# Side-chain replacements in an antibody Fv against MutT

A tryptophan, set beside a tyrosine in a strand, was the most distinctive residue of the site examined on the 8-oxo-dGTP diphosphatase MutT from Marinicella. All structures and outcomes here came from computation, not from an assay.

Target sequence: MPRSLDLSKGPVIEVVVLVLENHQGDVLITQRKADAHLANYWEFPGGKVESGENLSQALKRECIEEIDHAPNRVEHILTLNHEYPSRTVRIQVFHEISTHPKVKPIESQSMKWVPFDELQHHQLPPANTPILEYLHKRNKNQNHQTN

Starting Fv: VH: QVQLQESGAELVRPGASVKLSCKASGYIFTYSLINWVKQRPGQGLEWIGNIDPDNGGTNYNQKFKDKATLTVDKSSNTAYIQLSSPTSEDSAVYYCTRIFLGINYWGQGTTLTVSA VL: DIQLTQSPALMSASPGEKVTMTCSASSSVNYMYWYQQKPRSSPKPWIYLTSKLASGVPARFSGSGSGTSYSLTISSMEAEDAATYYCQQEYDLPLTFGGGTKLELK

Here is the predicted structure of the unmutated complex.
């Protein structure tokens, strides 16, 4: 087998993000700082997995650092792979419902709670658009099952 | 219906400052960044910058930093682009855009003509 | 700044022909976006996230690519497909567009 077929085995950069939902069904998004890359764009709390961490450890560290929140009883709902010539960026998406979360915008310029149906109007980095599409479909399917 | 309604065509003399408008309806104005894009006749598209209608925060293409000023008026759901010291190089169609599910939707454009 | 180079600048195709146009980025991006523009009209979203069709876009259109090389394909040309197509990246600011490919009906 030619070794050129194995180039897809380059390093994987793991990223974890949290879709944090409160009991009203609103989702937390945070606004990137005015001096950051893609300034003023919105995003889910999260970040890169560091050396020596598993996904759960990374998610907890990032959420504490960014919003002062320790995730509890999370569900892994989506994995996104973005292939580049020399690496794969993998986004691991977790979902948590927390009744009365106490959050703060520690590393962002602001934050807000947004109904699922209104997330689509927010500008996120392009890599996060599939998360919005997934959440939109999931929310519609759940609503169809209620009387 | 979501709509971006841009102001009508403008004819200005060189050096006479001009302000173009983009009125949004059909969604919560403060949720979506407004982008501005320039298209000169028979030429391609250039991104000028964007503005967050909630807090007025901007990103500018460095090429337009000294030319364009982006503002919003939340009470009228209107975004503005002001062009300083217009020259014939500023004659173009100017578009505003808003986001939905990661896709930019465009207004109809405003033609600006800077007379000799 | 990430420069986008579209090829060819101008092309024509007869009804039923397969059409492929390309967009090359000066450095790697994560996605490519495509717009269709007809004379005296604003650009319309056509393809987003490299390969997904915007609402109302016919299934004969497709998008593909990764890294620095992207393409838009029409499996079977129709007269209504004559337009100028622009690619765009949203990976880095400033947002940038390709110079356009003008597609004419032969």
């Amino acid at each position: 087998m030619p070794r050129s077929l194995d180039l897809s085995k380059g390093p994987v950069i793991e990223v974890v993000v949290l879709v944090l939902e409160n009991h009203q069904g609103d989702v937390l998004i945070t606004q990137r700082k005015a001096d950051a890359h893609l300034a003023n764009y919105w995003e889910f709390p999260g970040g890169k997995v560091e050396s020596g961490e598993n996904l759960s450890q990374a998610l907890k560290r990032e959420c504490i650092e960014e919003i002062d929140h320790a995730p509890n009883r999370v569900e892994h709902i989506l994995t996104l792979n973005h292939e580049y010539p020399s690496r794969t960026v993998r986004i691991q998406v977790f979902h948590e419902i927390s009744t009365h979360p106490k959050v703060k915008p520690i590393e962002s310029q602001s934050m807000k709670w947004v109904p699922f149906d209104e997330l689509q109007h927010h500008q996120l980095p392009p890599a996060n658009t599939p998360i919005l599409e997934y959440l939109h479909k999931r929310n519609k399917n759940q609503n169809h099952q209620t009387n | 219906q979501v709509q971006l309604q841009e102001s009508g065509a403008e004819l200005v003399r060189p050096g006479a400052s001009v302000k173009l408008s983009c009125k949004a309806s059909g969604y919560i104005f403060t949720y979506s960044l407004i982008n501005w894009v320039k298209q000169r006749p028979g030429q391609g598209l250039e991104w000028i910058g964007n503005i967050d209608p909630d807090n007025g925060g901007t990103n500018y293409n460095q090429k337009f930093k000294d030319k364009a000023t982006l503002t919003v008026d939340k009470s009228s759901n209107t975004a503005y682009i002001q062009l300083s010291s217009p020259t014939s190089e500023d004659s173009a169609v100017y578009y505003c855009t808003r986001i939905f599910l990661g896709i930019n939707y465009w207004g109809q454009g405003t033609t600006l003509t800077v007379s000799a | 700044d990430i420069q986008l180079t579209q090829s060819p600048a101008l092309m024509s195709a007869s009804p039923g022909e397969k059409v492929t146009m390309t967009c090359s980025a000066s450095s790697s991006v994560n996605y490519m976006y495509w717009y269709q523009q007809k004379p005296r009209s604003s650009p319309k979203p056509w393809i987003y996230l490299t390969s997904k069709l915007a609402s109302g876009v016919p299934a004969r259109f497709s998008g593909s690519g990764s890294g620095t090389s992207y393409s838009l394909t029409i499996s079977s040309m129709e007269a209504e497909d004559a337009a100028t197509y622009y690619c765009q990246q949203e990976y880095d600011l400033p947002l940038t567009f390709g110079g356009g490919t003008k597609l004419e009906l032969k």

Binder residues are marked VH or VL and numbered sequentially along each chain. Each variant was compared with the parent sequence, the best design so far, and its replacements were carried forward only if it did better.

## Variant 1

VH p.Asn55Ser with VH p.Ile99Ala was predicted to be very harmful. In CDR-H2, VH Ser55 lost the asparagine's hydrogen bonds to target Gln31 and Gln109. In CDR-H3, VH Ala99 still packed against target Gln123 but no longer against His122. Either shortening could have been responsible.

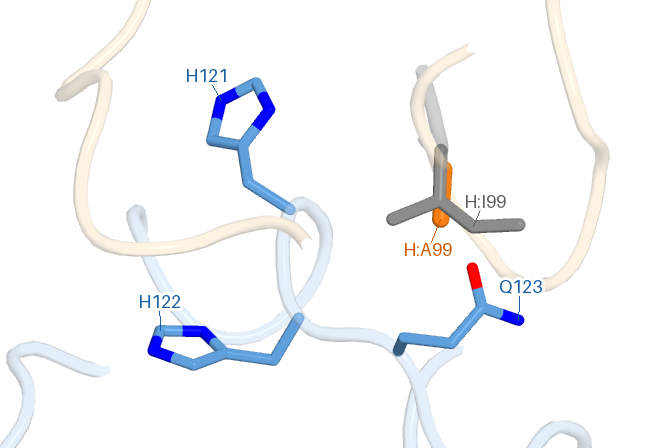
VH p.Ile99Ala near target His121, His122 and Gln123, with the old side chain gray, the new one orange and the target blue. Here and below, any dashes link polar atoms that lie close in one sampled model; the text counts only contacts that most of the models share.

## Variant 2

Together, VH p.Ile99His, VL p.Leu49Ser and VL p.Asp92Thr were predicted to be neutral. VH His99 hydrogen-bonded to the target His122 backbone, and VL Thr92 preserved the bond to target His37. VL Ser49 gave up the leucine's packing on target Thr129 and Pro130, so gains and losses may have cancelled.

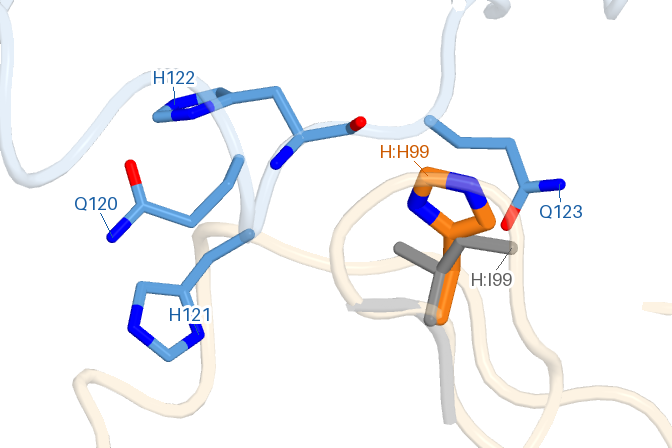
VH p.Ile99His beside target Gln120, His121, His122 and Gln123.

## Variant 3

The calculation strongly disfavored VH p.Tyr31Trp, VH p.Gly57Val and VL p.Leu93Ile in combination. VH Tyr31 had rested against target Glu118, His121 and His122, and VL Leu93 against target Leu38. No reliable complex emerged, leaving the cause unresolved.

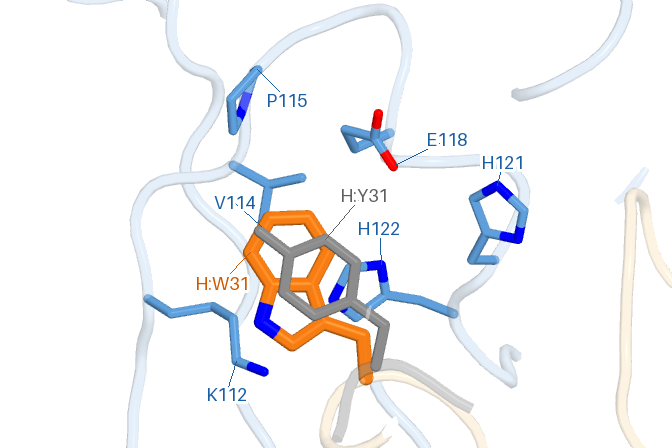
VH p.Tyr31Trp among target Lys112, Val114, Pro115, Glu118, His121 and His122.

## Variant 4

VL p.Tyr31Trp with VL p.Tyr48Glu was predicted to bind far worse. The tyrosines had hydrogen-bonded to target His82 and Glu133, respectively. The new placement was uncertain, but both hydroxyls were gone, and a glutamate facing target Glu133 would plausibly be repelled.

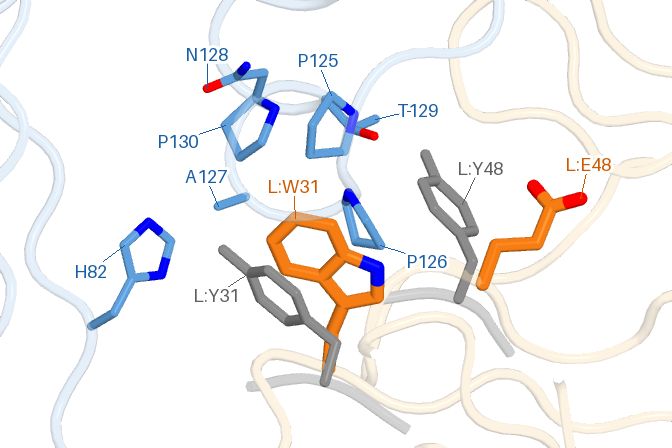
VL p.Tyr31Trp and p.Tyr48Glu, laid onto the parent's pose, near target His82 and Pro125 to Pro130.

## Variant 5

VH p.Leu33Asn was predicted to be severely deleterious. This CDR-H1 leucine had packed against target Tyr41 and Gln123, and with asparagine the Fv found no dependable orientation. A polar amide probably substituted poorly for a nonpolar surface against the aromatic ring.

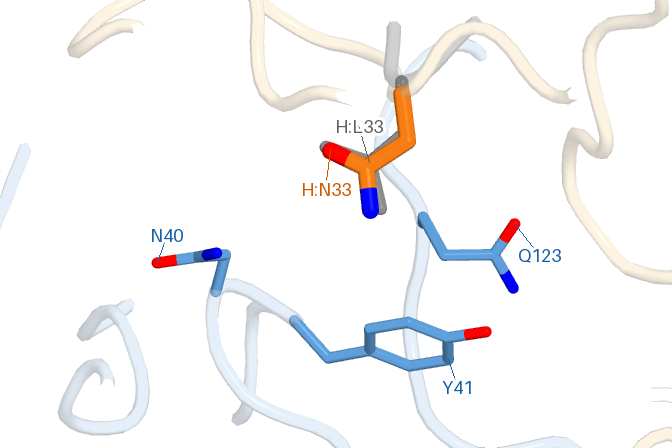
VH p.Leu33Asn, overlaid on the parent's pose, with target Asn40, Tyr41 and Gln123.

## Variant 6

VH p.Asn50Ser greatly underperformed in silico and gave no trustworthy complex. This CDR-H2 asparagine had only grazed target Tyr41, so its contacts did not explain the loss.

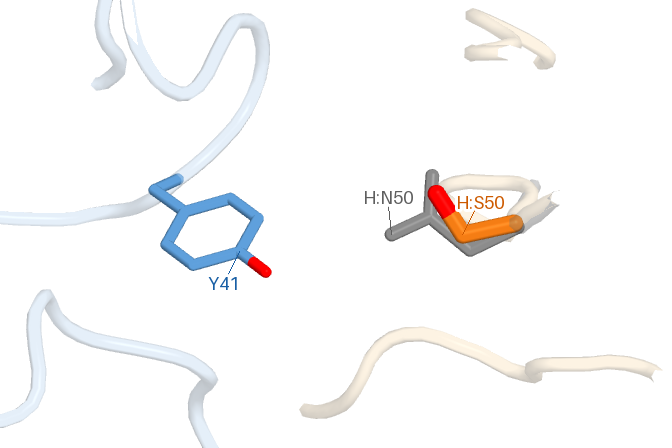
VH p.Asn50Ser, superimposed on the parent's pose, beside target Tyr41.

## Variant 7

VH p.Tyr27Gly, VH p.Leu33Phe and VL p.Asn30Asp were jointly favored by the calculation and entered the parent sequence. Where leucine had met target Tyr41 and Gln123, VH Phe33 packed against Asn40, Trp42 and Gln123. VH Asp52 also gained a hydrogen bond to target Trp42. VH Gly27 remained peripheral, and VL Asp30 kept the contact with target Tyr84. The broad ring plausibly covered the strand better, although its contribution was not isolated.

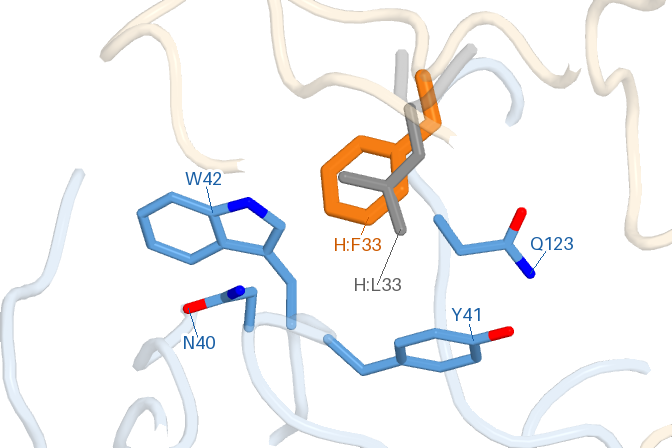
VH p.Leu33Phe with target Asn40, Tyr41, Trp42 and Gln123.

## Variant 8

Pairing VH p.Asp52Phe with VL p.Leu95Phe was predicted to be very harmful, and the complex could not be placed reliably. VH Asp52 had hydrogen-bonded to target Gln31 and Trp42, which a phenyl ring cannot do. VL Leu95 had merely brushed target Tyr41, and its share of the loss was unknown.

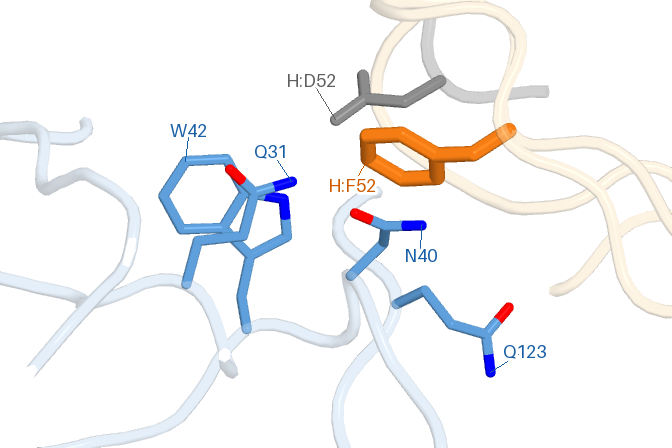
VH p.Asp52Phe near target Gln31, Asn40, Trp42 and Gln123.

## Variant 9

VH p.Gly57Leu outperformed the parent sequence in silico and was carried forward. This CDR-H2 glycine had scarcely reached target Asn40, whereas leucine packed against it. The added surface apparently outweighed losses elsewhere, including a salt bridge between VH Asp54 and target Lys112.

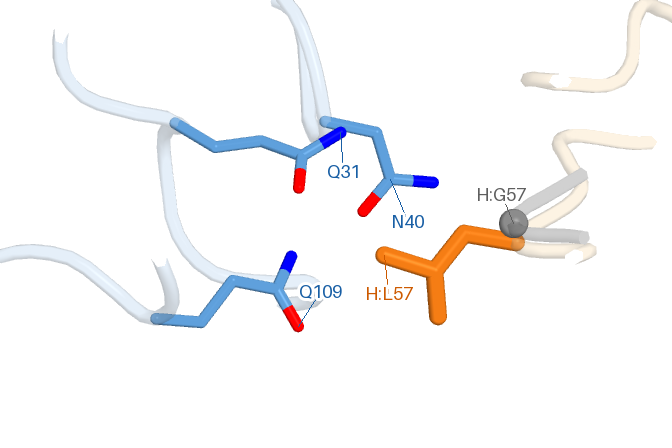
VH p.Gly57Leu beside target Gln31, Asn40 and Gln109.

## Variant 10

VH p.Leu57Arg, VL p.Asp30Glu and VL p.Tyr33Lys were predicted to be harmless as a group, but no better. VH Arg57 still packed on target Asn40 and added hydrogen bonds to Gln31, Gln109 and Ser110. Perhaps offsetting this, VL Lys33 lost the tyrosine's packing on target Pro126, VL Glu30 lost a backbone bond to target His82, and VL Glu90 lost its bonds to target Tyr41 and Gln123.

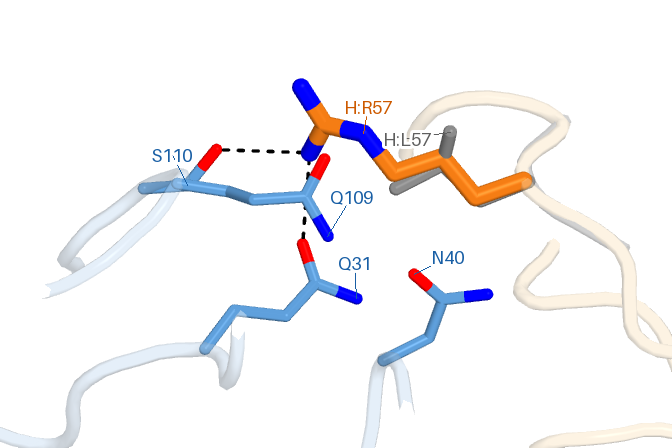
VH p.Leu57Arg with target Gln31, Asn40, Gln109 and Ser110.

## Variant 11

The calculation was indifferent to VH p.Ser32Asp with VH p.Asn35Ile. Before and after, these CDR-H1 positions only skimmed target His121 and Gln123, respectively, which may explain the tolerance.

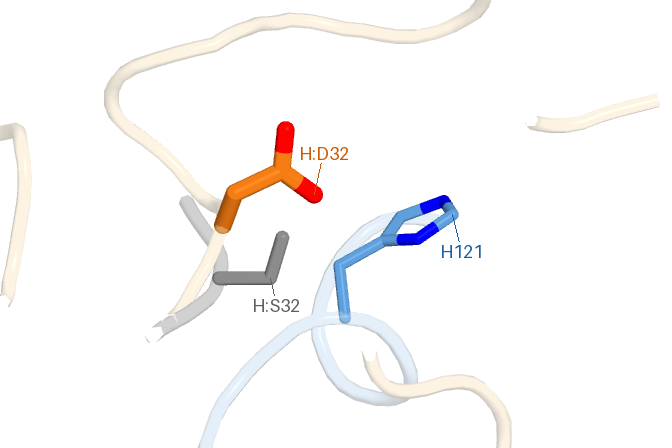
VH p.Ser32Asp next to target His121.

## Variant 12

With VH p.Gly27Tyr and VH p.Phe33Lys, the Fv was predicted to bind much worse. Its orientation became uncertain. VH Gly27 had been marginal, but VH Phe33 had covered target Asn40, Tyr41 and Gln123, making the exchange of a ring for a charge the likelier cause.

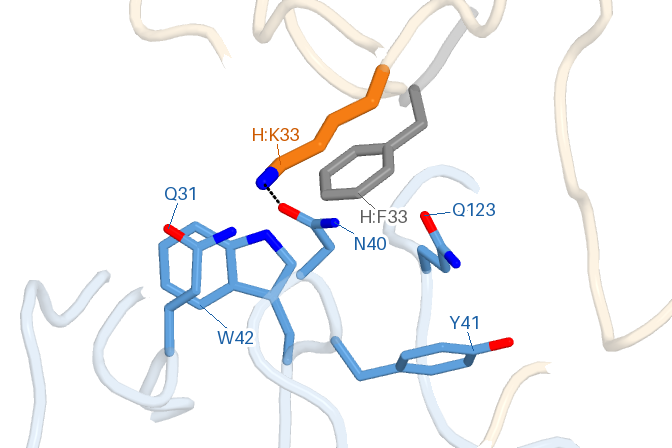
VH p.Phe33Lys near target Gln31, Asn40, Tyr41, Trp42 and Gln123.

## Variant 13

The combination of VH p.Asn59Leu, VH p.Leu101Phe and VL p.Leu49Ile was predicted to be strongly deleterious. VH Leu59 lost the hydrogen bond to the target Ala39 backbone. VH Phe101 packed on target Gln120 and His121 but lost the leucine's backbone bond to Gln120 and its contacts with Leu132, Glu133 and His136, suggesting a poor fit against the helix. VL Ile49 kept target Pro126 but released Thr129 and Pro130. Any of these could have contributed.

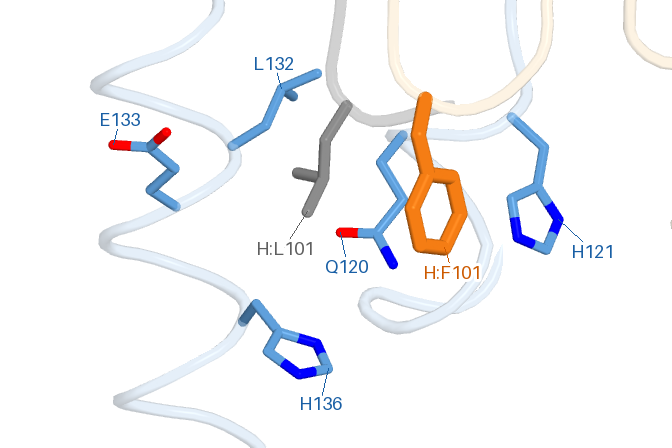
VH p.Leu101Phe among target Gln120, His121, Leu132, Glu133 and His136.

## Variant 14

VH p.Ile28Thr with VH p.Asp54Gly was predicted to be beneficial, and both joined the parent sequence. VH Ile28 had made no stable contact, whereas threonine hydrogen-bonded to target Glu118, a natural pairing of hydroxyl and carboxylate. VH Gly54 gave up only a faint contact with target Lys112, and VH Tyr31 gained packing on target Val114. Neither replacement was tested alone.

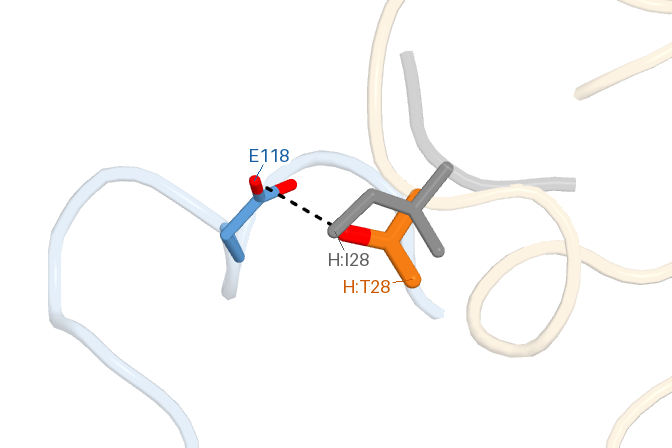
VH p.Ile28Thr beside target Glu118.

## Variant 15

Restoring two starting residues, VH p.Gly27Tyr and VH p.Phe33Leu, was disfavored by the calculation. VH Leu33 held target Tyr41 and Gln123 but lost Asn40 and Trp42, and the bond from VH Thr28 to target Glu118 disappeared. Variant 12 had shared VH Tyr27 yet fallen further, implicating its lysine, although the parent sequences differed.

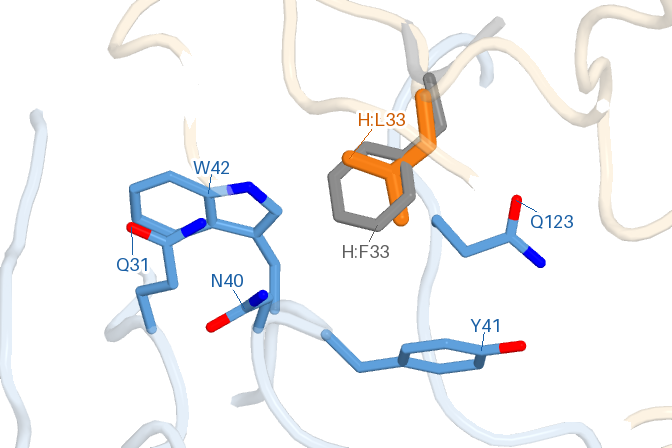
VH p.Phe33Leu with target Gln31, Asn40, Tyr41, Trp42 and Gln123.

## Variant 16

On its own, VH p.Asp52Tyr was predicted to be very harmful, with no credible complex formed. The carboxylate that had bonded to target Gln31 and Trp42 was gone. Like variant 8, this suggested that a bulky ring could not replace a compact hydrogen-bond acceptor.

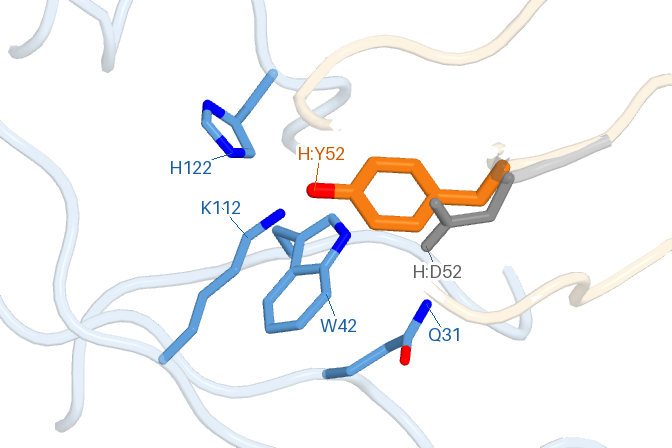
VH p.Asp52Tyr, laid onto the parent's pose, near target Gln31, Trp42, Lys112 and His122.

## Variant 17

VL p.Glu90Tyr with VL p.Asp92Phe underperformed in silico. In CDR-L3, VL Tyr90 kept the packing on target Pro126 but lost hydrogen bonds to Tyr41 and Gln123. VL Phe92 leaned on target His37 instead of bonding to it. Packing evidently did not compensate for the polar contacts.

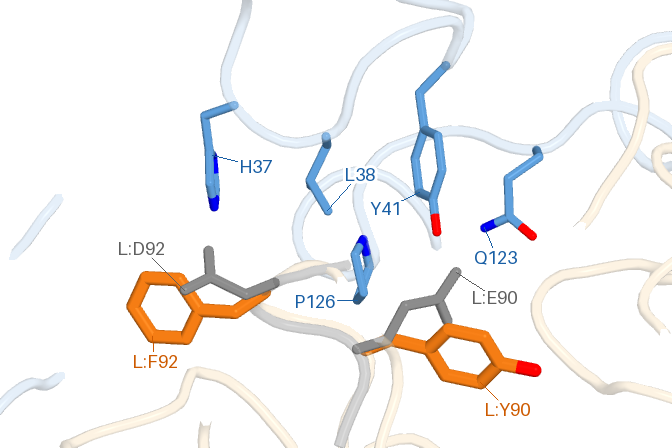
VL p.Glu90Tyr and p.Asp92Phe with target His37, Leu38, Tyr41, Gln123 and Pro126.

## The final design

Variant 14 was the best overall, with a confidently modelled interface, and was predicted to bind far better than the starting Fv. It carried VH p.Tyr27Gly, p.Ile28Thr, p.Leu33Phe, p.Asp54Gly and p.Gly57Leu, plus VL p.Asn30Asp.

Final Fv: VH: QVQLQESGAELVRPGASVKLSCKASGGTFTYSFINWVKQRPGQGLEWIGNIDPGNGLTNYNQKFKDKATLTVDKSSNTAYIQLSSPTSEDSAVYYCTRIFLGINYWGQGTTLTVSA VL: DIQLTQSPALMSASPGEKVTMTCSASSSVDYMYWYQQKPRSSPKPWIYLTSKLASGVPARFSGSGSGTSYSLTISSMEAEDAATYYCQQEYDLPLTFGGGTKLELK

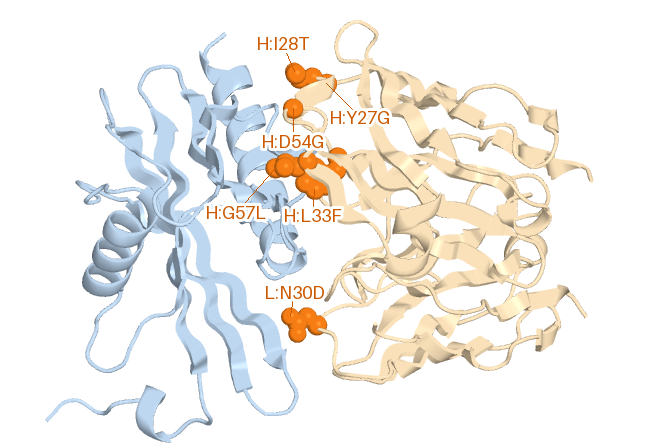
The final complex, with the target pale blue, the binder pale orange and side chains differing from the start as orange spheres.

## What the predictions favored

Around target Asn40, Tyr41 and Trp42, the predictions favored an aromatic ring at VH 33 and a long side chain such as leucine at VH 57. They also favored keeping the small polar VH Asp52 and Asn50.

Evidence elsewhere came from combined replacements. It pointed to hydrogen-bonding side chains at VH 28 for target Glu118, VH 55 for Gln31, VH 59 for the Ala39 backbone, VL 90 for Tyr41 and Gln123, and VL 92 for His37. Along the target helix, the best design retained leucines at VH 101 and VL 49, tyrosines at VL 31 and VL 48, and a salt bridge from VL Lys52 to target Glu133.

The calculation argued against asparagine or lysine at VH 33, serine at VH 50 and aromatic rings at VH 52. More tentatively, it disfavored phenylalanine at VH 101, rings in place of the CDR-L3 acids, and a negative charge facing target Glu133.